The target is the uncharacterized protein YpaA of Lactococcus lactis subsp. lactis, or possibly one domain of it: MTILTIILSLLVALEFFYIMYLETFATSSKTTSRVFNMGKEELERSSVQTLFKNQGIYNGLIGLGLIYAIFFSSAQLEIVRLLLIYIILVALYGSLTSNKKIILTQGGLAILALISSFF

The starting binder is a nanobody: EVQLVESGGGLVQAGGSLRLFCAASGFTVSDYAIAWLRQAPGKRREWVADINPDGIIEYADSVKDRFTISRDNAKNTVSLQMNSLKPEDTAIYFCARGDLVPPPYQNPPVGKFAYWGQGTQVTVSS

Folding the sequences together gives this model.
């Protein structure tokens, strides 16, 4: 993998770790309220707490998967591409069914990293 | 026009009971999540309970087993039965409608409180 692809993929991983922190560990925080455009009283709902905390783990494990692929796998490029395609497809579904901006906010760096992996 | 009007607030002694009503107009209460929230003097507004369109009910831990939310589709109202009231339950109680808002990240749509009533005062004396 090129250094550019490694840097972009690390930025994707950091983004996913940051989102895991907000969703799972800082669910009702002021920062989470601002990033997700939800009031603190909305985030306090038990169903929202459960959904956010669980989804944060999924996002963090994607970030961890990228770290493993970059530093500890002999199939580095293959695994990185698989995870980037996963991220992009999930973001595309979210953009079509929920918020159009999800393809940019969740998938934007992943798209750049995937494209860079072919040069 | 979407409106929510709370009623039933008042003064009650500790250990007593009170029933709040939320009358909705401009929409059908069974199509939305309807929540009760409260704001005590000097504190942030906090979530108390809600009832979802599918009828699933959630309560904050501080009121669980003492408060009961219910929905009357024929009257287009949501009510909150408050039993075993404590002085710390003293607050302005608000009724709110939760509209589905997609978050910027891959989360399912959740209720955002876009429409609020004016509130009703509940005072619990010791």
């Amino acid at each position: 993998m090129t250094i550019l692809t490694i840097i972009l993929s690390l930025l994707v991983a950091l983004e996913f770790f940051y989102i895991m922190y907000l969703e799972t560990f800082a669910t009702s925080s002021k920062t989470t309220s601002r990033v997700f455009n939800m009031g603190k009283e909305e985030l306090e709902r038990s169903s929202v707490q459960t959904l956010f905390k669980n989804q944060g783990i999924y996002n963090g494990l994607i970030g961890l998967g990228l770290i493993y692929a970059i530093f500890f796998s002999s199939a580095q490029l293959e695994i990185v591409r698989l995870l980037l395609i996963y991220i992009i497809l999930v973001a595309l579904y979210g953009s079509l069914t929920s918020n159009k901006k999800i393809i940019l906010t969740q998938g934007g760096l992943a798209i750049l990293a995937l494209i860079s992996s072919f040069f | 026009e979407v409106q929510l009007v709370e009623s039933g607030g008042g003064l009650v002694q500790a250990g007593g009971s009170l029933r709040l009503f939320c009358a909705a107009s401009g929409f059908t209460v069974s199509d939305y999540a309807i929540a009760w929230l409260r704001q005590a003097p000097g504190k942030r507004r906090e979530w108390v309970a809600d009832i979802n369109p599918d009828g699933i009910i959630e309560y904050a831990d501080s009121v669980k087993d003492r408060f009961t939310i219910s929905r009357d589709n024929a009257k287009n109202t949501v009510s909150l039965q408050m039993n075993s009231l404590k002085p710390e339950d003293t607050a302005i109680y608000f009724c709110a409608r939760g509209d589905l808002v997609p978050p910027p990240y891959q989360n399912p749509p959740v209720g955002k409180f876009a429409y609020w009533g004016q509130g009703t005062q509940v005072t619990v004396s010791s």

The site is mostly helical. With each chain numbered sequentially, binder Asp50, Asn52 and Glu58 in CDR2 surround Arg45 on a target loop, and the framework rests against nearby target Lys40, Glu41 and Glu44. CDR3 covers a mixed surface that includes nonpolar target Ile19, Phe36, Met38 and Leu51 and polar target Glu23 and Gln55. All structures and outcomes here are computed predictions, with no laboratory measurement behind them. Mutations are always in the binder, and each variant is made from and compared with the working design, the best so far.

Problem. What does p.Gly111Tyr, which adds an aromatic ring to CDR3, do to the starting design?

Solution. Predicted affinity is essentially unchanged, so glycine stays. Gly111 only grazes target Met38, Glu42 and Arg45, whereas tyrosine lies against that arginine. There appears to be room for a ring, but little reward for it.

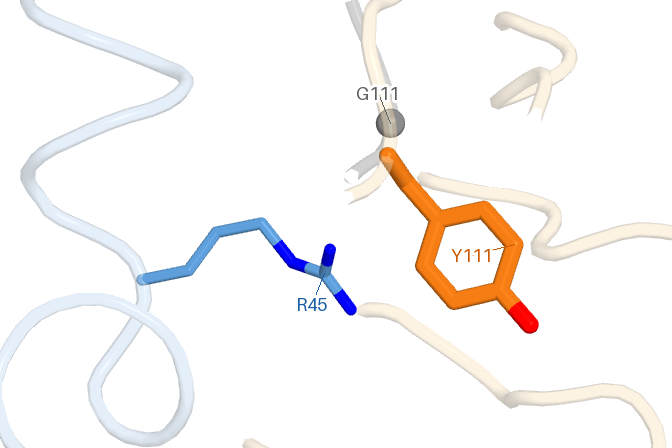
Close-up of p.Gly111Tyr with target Arg45, showing the old side chain in gray, the new one in orange and target residues in blue. Throughout, dashed lines are the polar contacts of just the one model drawn; only those that persist from model to model count as bonds in the text.

Problem. How does p.Val110Asn, a polar substitution in CDR3, fare?

Solution. It ranks lower and is dropped. Val110 rests against target Met38, while the variant cannot be placed with confidence. An amide plausibly suits the greasy methionine less well than valine does.

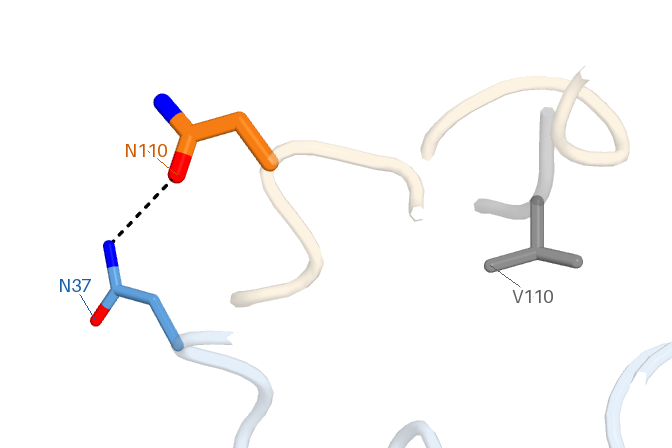
Close-up of p.Val110Asn with target Asn37, the old binder laid onto the new pose.

Problem. What follows from p.Pro102Tyr/p.Gly111Tyr, both in CDR3?

Solution. Predicted affinity increases, and this becomes the working design. Pro102 lies against target Ser98 and Asn99, whereas Tyr102 only brushes the serine; Tyr111 again meets target Arg45. Binder Tyr105 gains a hydrogen bond to target Glu15, packing against target Phe16 and a backbone hydrogen bond to target Asn59. Removing proline may let the loop settle better. Since p.Gly111Tyr alone is neutral, the gain could come from position 102 or from the combination.

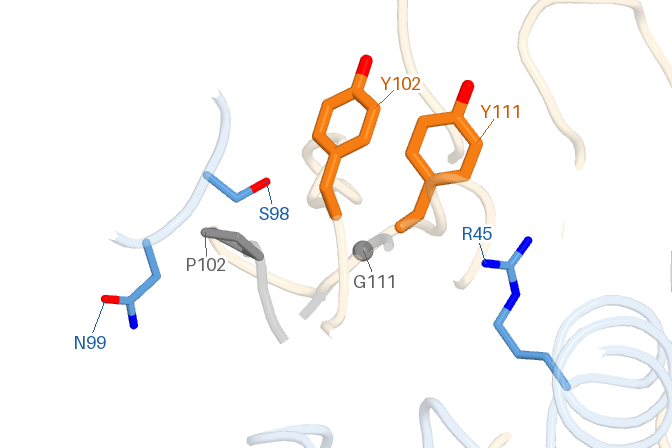
Close-up of p.Pro102Tyr/p.Gly111Tyr with target Arg45, Ser98 and Asn99.

Problem. How do the larger CDR3 rings of p.Pro104Phe/p.Phe113Trp compare?

Solution. They probably underperform in silico and are not kept. Phe104 retains proline's contact with target Ile102 but trades target Phe36 for Val35. Trp113 keeps phenylalanine's contacts and adds a hydrogen bond to the backbone of target Glu41. However, binder Asn52 loses target Arg45 and binder Tyr105 loses target Phe36, so the added bulk may disturb other parts of the interface.

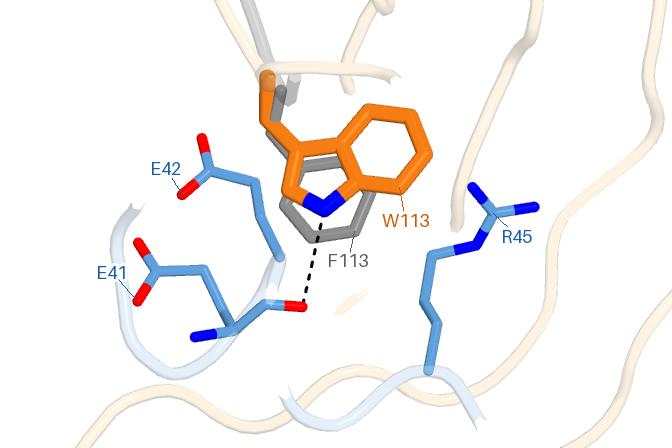
Close-up of p.Phe113Trp with target Glu41, Glu42 and Arg45.

Problem. What happens when p.Tyr105Gln exchanges a CDR3 ring for an amide?

Solution. The modelled interaction probably gets weaker, and tyrosine stays. Tyr105 hydrogen-bonds to target Glu15 and nestles among target Phe16, Ile19 and Phe36. Glutamine gives these up, holding only target Gln55 and Gln106. A flexible polar chain seems a poor substitute for a ring on this nonpolar patch.

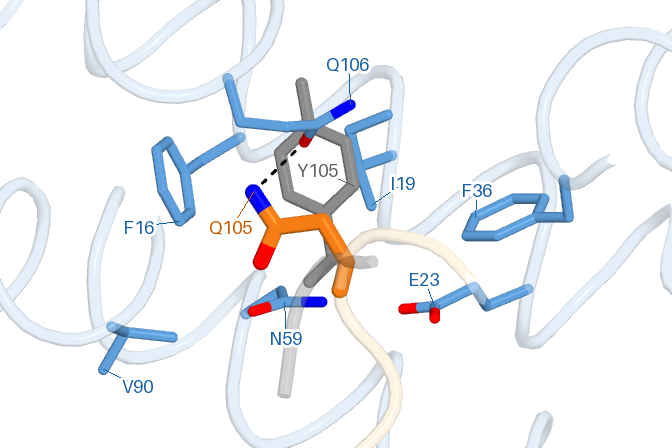
Close-up of p.Tyr105Gln with target Phe16, Ile19, Glu23, Phe36, Asn59, Val90 and Gln106.

Problem. Where does p.Val110Tyr/p.Tyr111Asp, at adjacent CDR3 positions, rank?

Solution. It ranks far lower and is discarded. In the working design, Val110 touches target Met38 and Val48, and Tyr111 touches target Arg45. Aspartate might in principle pair with that arginine, but no reliable arrangement emerges, and neither mutation can be blamed separately.

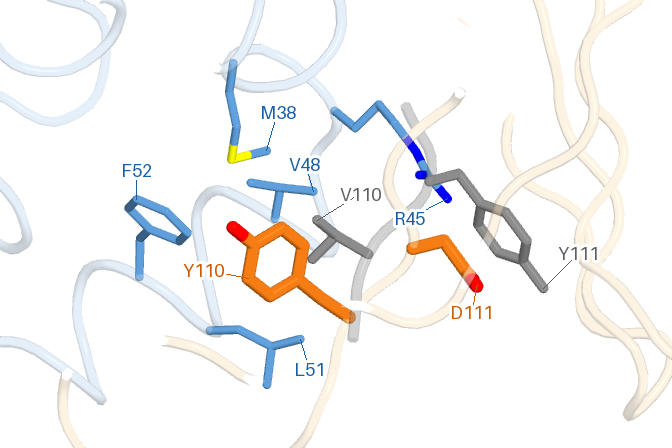
Close-up of p.Val110Tyr/p.Tyr111Asp with target Met38, Arg45, Val48, Leu51 and Phe52.

Problem. What does p.Val110Gly/p.Tyr111Pro do at the same positions?

Solution. Predicted affinity decreases sharply, and the working design stands. Glycine removes the side chain that meets target Met38 and Val48, while proline replaces the ring beside target Arg45 and constrains the backbone. Either could unsettle the loop, but the variant's placement is too uncertain to tell.

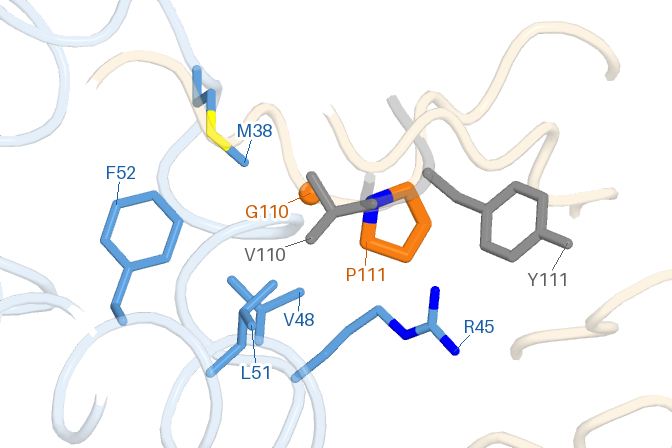
Close-up of p.Val110Gly/p.Tyr111Pro with target Met38, Arg45, Val48, Leu51 and Phe52.

Problem. How does the design respond to p.Pro108Phe in CDR3?

Solution. The variant outperforms the working design in silico and replaces it. Both proline and phenylalanine lie against Leu51 on a target helix, and binder Gln106 now gains a hydrogen bond to target Glu23. The larger hydrophobic side chain may cover the leucine better, or losing proline may free the loop to adjust.

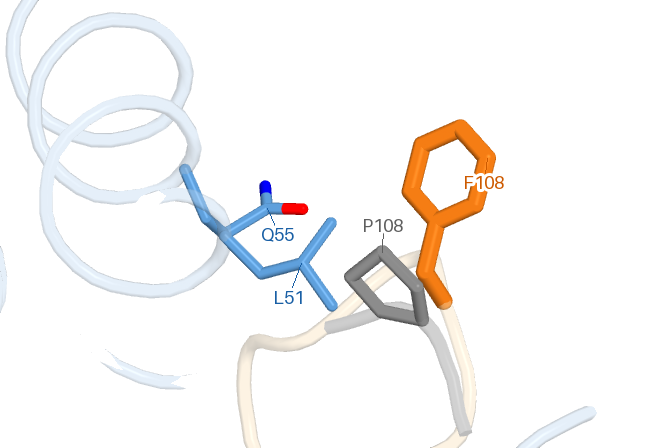
Close-up of p.Pro108Phe with target Leu51 and Gln55.

Problem. What is the effect of the smaller CDR3 residues in p.Gln106Gly/p.Phe113Leu?

Solution. The pair is predicted to impair binding and is set aside. Binder Gln106 bonds to target Glu23 and leans on target Phe52 and Gln55, whereas glycine scarcely reaches the last of these. Leu113 keeps target Glu42 but loses phenylalanine's packing against target Glu41 and Arg45. Both positions shed contacts, so either may contribute.

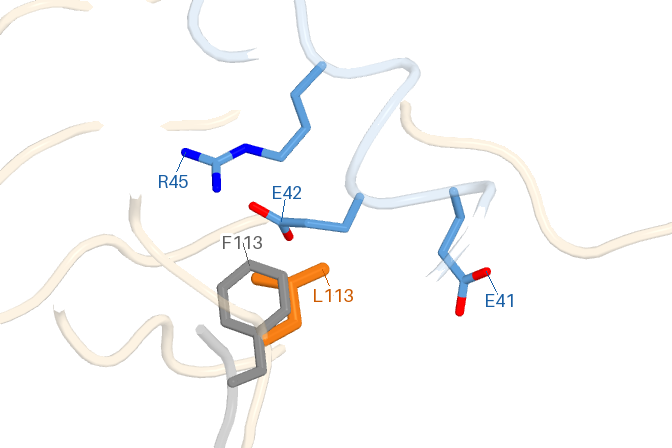
Close-up of p.Phe113Leu with target Glu41, Glu42 and Arg45.

Problem. What does p.Phe113Leu do by itself?

Solution. Predicted affinity decreases slightly, so phenylalanine stays. Leucine again holds target Glu42 through packing and a backbone hydrogen bond, while letting go of target Glu41 and Arg45. A ring may span the carbon portions of these charged side chains a little better. The small penalty suggests that p.Gln106Gly contributes to the previous variant's larger one.

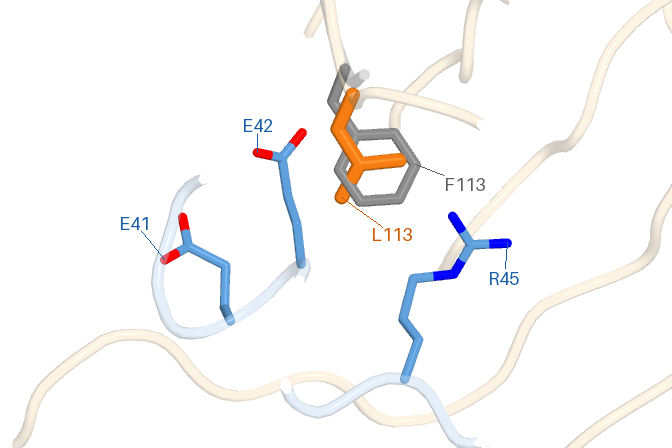
Close-up of p.Phe113Leu with target Glu41, Glu42 and Arg45.

Problem. How does a positive charge in CDR3, from p.Tyr111Arg, fare?

Solution. The modelled interaction gets much weaker, and the variant is dropped. Tyr111 now only skims target Met38, Glu42 and Arg45, but its replacement brings a positive charge close to that arginine. Repulsion is the likely cause, which shows how a lightly engaged position can still restrict the choice of side chain.

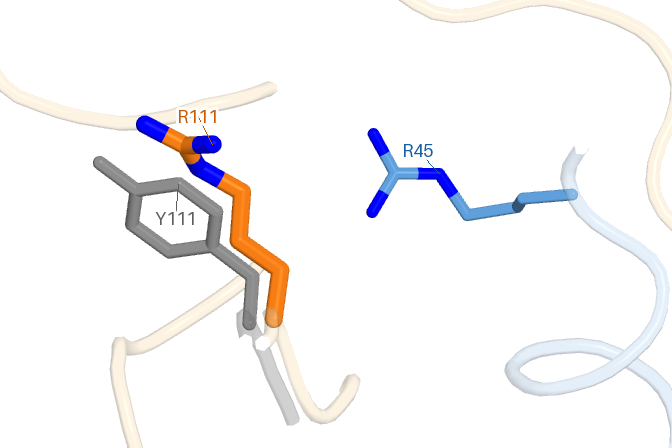
Close-up of p.Tyr111Arg with target Arg45.

Problem. What about the same substitution elsewhere in CDR3, p.Tyr102Arg?

Solution. It ranks slightly higher and becomes the working design. Tyrosine and arginine both make a backbone hydrogen bond to target Ser98, which needs no particular side chain. Elsewhere, binder Trp47 loses a backbone bond to target Glu44, and binder Pro104 eases away from target Phe36. The contacts do not explain the small gain.

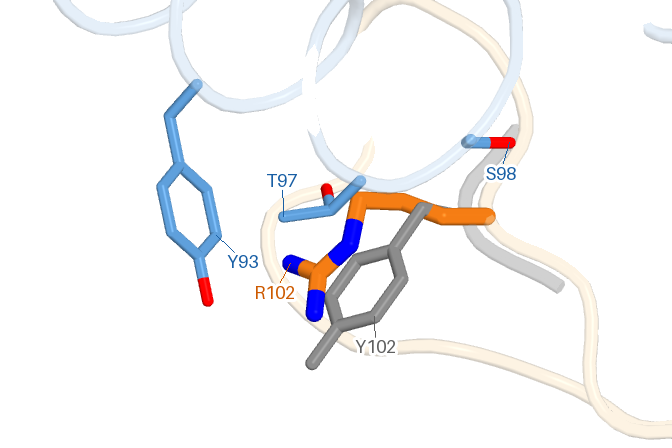
Close-up of p.Tyr102Arg with target Tyr93, Thr97 and Ser98.

Problem. With binder Arg102 in place, how does p.Phe113Leu compare?

Solution. It ranks about level and is not adopted. Leucine once more keeps target Glu42 and loses target Glu41 and Arg45. This time binder Arg102 gains packing against target Tyr93, and binder Tyr111 gains a backbone hydrogen bond to target Arg45, which may offset an already small cost.

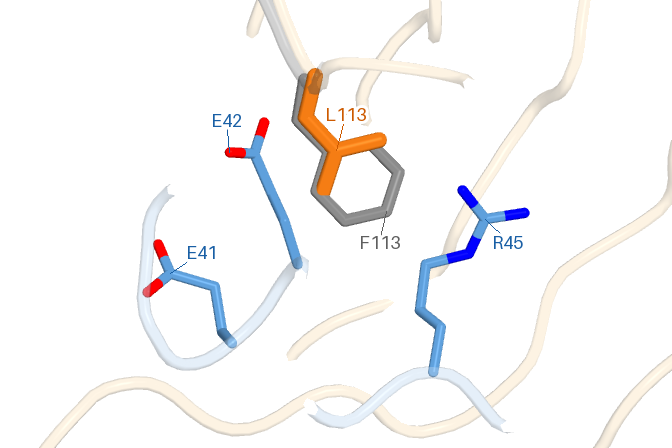
Close-up of p.Phe113Leu with target Glu41, Glu42 and Arg45.

Problem. What results from p.Pro104Leu/p.Gln106Ser in the middle of CDR3?

Solution. Predicted affinity decreases greatly, and neither mutation is kept. Leu104 presses against target Phe36 and Ile102, which proline only grazes. Ser106 hydrogen-bonds to target Gln55 but lacks glutamine's bond to target Glu23 and its packing against target Phe52 and Gln55. The shorter reach of serine, the loss of proline's rigidity, or both could be responsible.

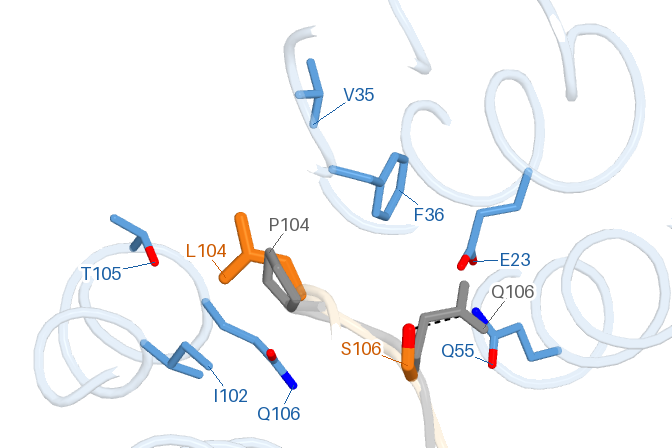
Close-up of p.Pro104Leu/p.Gln106Ser with target Glu23, Val35, Phe36, Gln55, Ile102, Thr105 and Gln106.

Problem. How does p.Asn52Asp/p.Arg102Tyr, spanning CDR2 and CDR3, perform?

Solution. It underperforms in silico, leaving the working design in place. Asn52 hydrogen-bonds to target Arg45, whereas aspartate finds no lasting partner. Tyr102 keeps the backbone bond to target Ser98 and adds packing against target Tyr93, but binder Arg44 loses its salt bridge to target Glu44. Undoing the slight gain at position 102 may account for part of the decline.

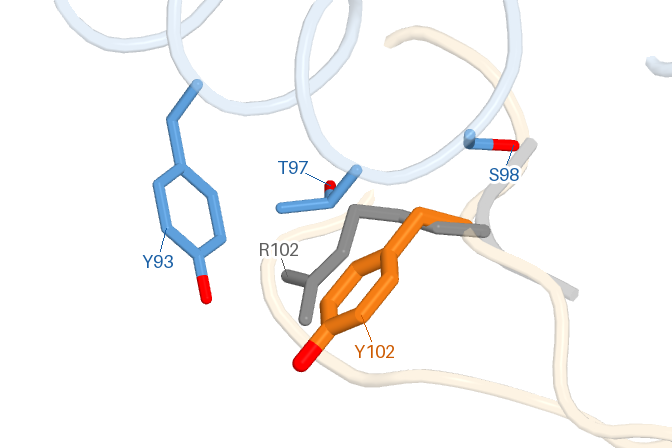
Close-up of p.Arg102Tyr with target Tyr93, Thr97 and Ser98.

Problem. What happens when p.Tyr105His puts a different ring in CDR3?

Solution. The modelled interaction is about as strong as before, and tyrosine stays. Histidine preserves the hydrogen bond to target Glu15 and the packing against target Phe16, Ile19 and Gln106, though it loses target Phe36 and Thr105. Set beside the glutamine variant, this suggests that a flat ring able to hydrogen-bond is what suits the patch.

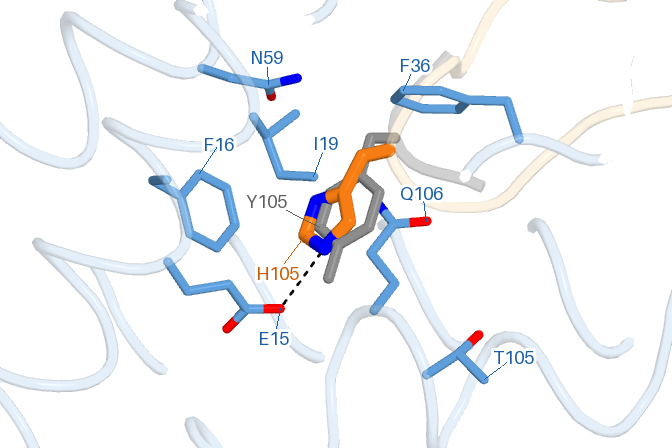
Close-up of p.Tyr105His with target Glu15, Phe16, Ile19, Phe36, Asn59, Thr105 and Gln106.

Problem. Where does p.Gln106Asp, an acidic substitution in CDR3, rank?

Solution. It ranks far lower and is rejected. Glutamine's neutral amide can donate a hydrogen bond to target Glu23, whereas aspartate sets a negative charge beside that carboxylate. Binder Tyr105 also loses its hold on target Glu15. Repulsion probably disturbs the loop beyond the mutated position.

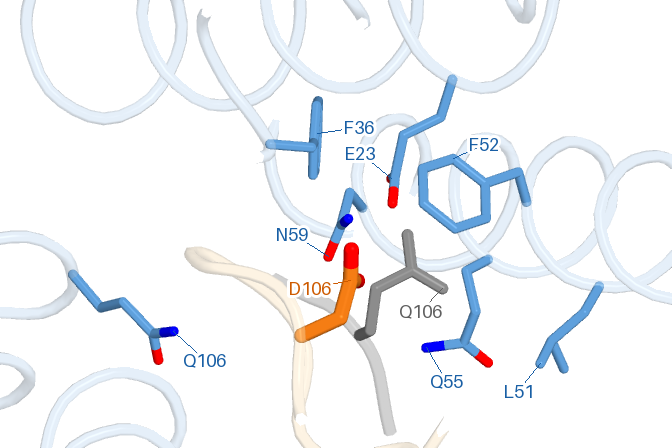
Close-up of p.Gln106Asp with target Glu23, Phe36, Leu51, Phe52, Gln55, Asn59 and Gln106.

Problem. What does p.Asn52Asp in CDR2 do alone?

Solution. Predicted affinity holds roughly steady, and asparagine is retained. The hydrogen bond to target Arg45 disappears, and aspartate forms no stable contact despite its complementary charge. Binder Asp50 and Glu58 already pair with that arginine, perhaps making the bond dispensable. The earlier decline with p.Asn52Asp/p.Arg102Tyr therefore seems to involve position 102 or the combination.

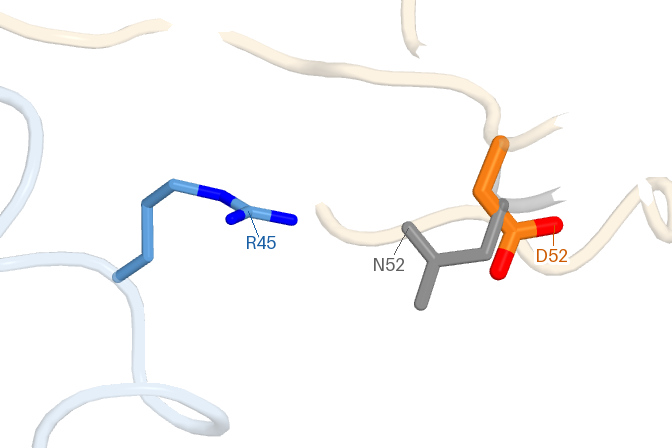
Close-up of p.Asn52Asp with target Arg45.

Problem. How does a neutral amide in CDR3, from p.Tyr111Gln, fare?

Solution. It performs about equally in silico and is not carried forward. Glutamine settles against target Arg45, which tyrosine only skims. As with the comparison of glycine and tyrosine, packing from this position appears to add little.

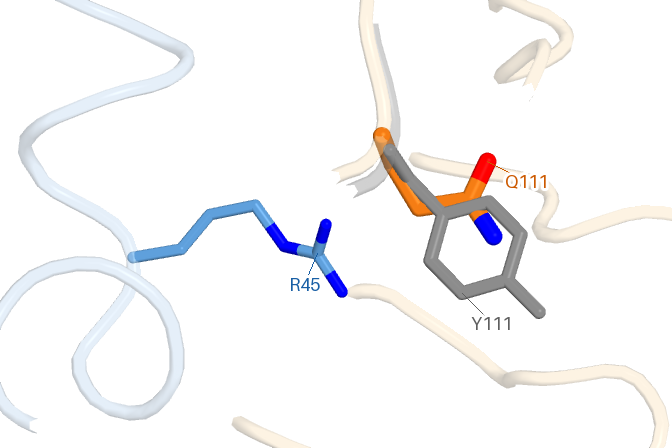
Close-up of p.Tyr111Gln with target Arg45.

The best design overall carries p.Pro102Arg/p.Pro108Phe/p.Gly111Tyr. It ranks far higher than the start, and its interface is predicted with moderate confidence. Its sequence is: EVQLVESGGGLVQAGGSLRLFCAASGFTVSDYAIAWLRQAPGKRREWVADINPDGIIEYADSVKDRFTISRDNAKNTVSLQMNSLKPEDTAIYFCARGDLVRPPYQNFPVYKFAYWGQGTQVTVSS

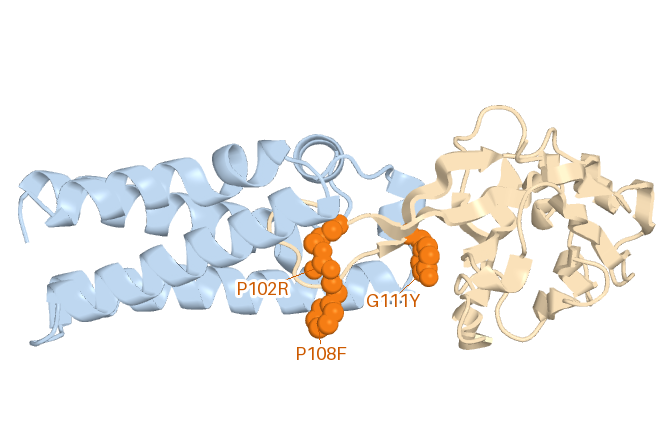
The whole final complex, with the target in pale blue, the binder in pale orange and the side chains that differ from the start as orange spheres.

Against this target, the predictions favor an interface carried largely by CDR3. Binder position 105 seems to want a ring that can hydrogen-bond, tyrosine or histidine, against target Glu15, Phe16 and Ile19. Glutamine is preferred at binder position 106, beside target Glu23, Phe52 and Gln55. Hydrophobic side chains suit the nonpolar surface, with binder Phe108 on target Leu51 and binder Val110 on target Met38 and Val48. At binder position 102, arginine has a slight edge over tyrosine, and at 113 leucine comes close to phenylalanine. In CDR2, binder Asp50 and Glu58 form salt bridges with target Arg45, though no variant tests them.

The clearest things to avoid, according to the predictions, are like-charge pairings from CDR3: an acid at binder position 106 near target Glu23, or arginine at binder position 111 near target Arg45, where glycine, tyrosine and glutamine are all tolerated. Every variant that replaces binder Val110 or shortens binder Gln106 ranks lower. Replacing binder Pro104, or putting aspartate or proline at 111, also looks risky, although those mutations appear only alongside others.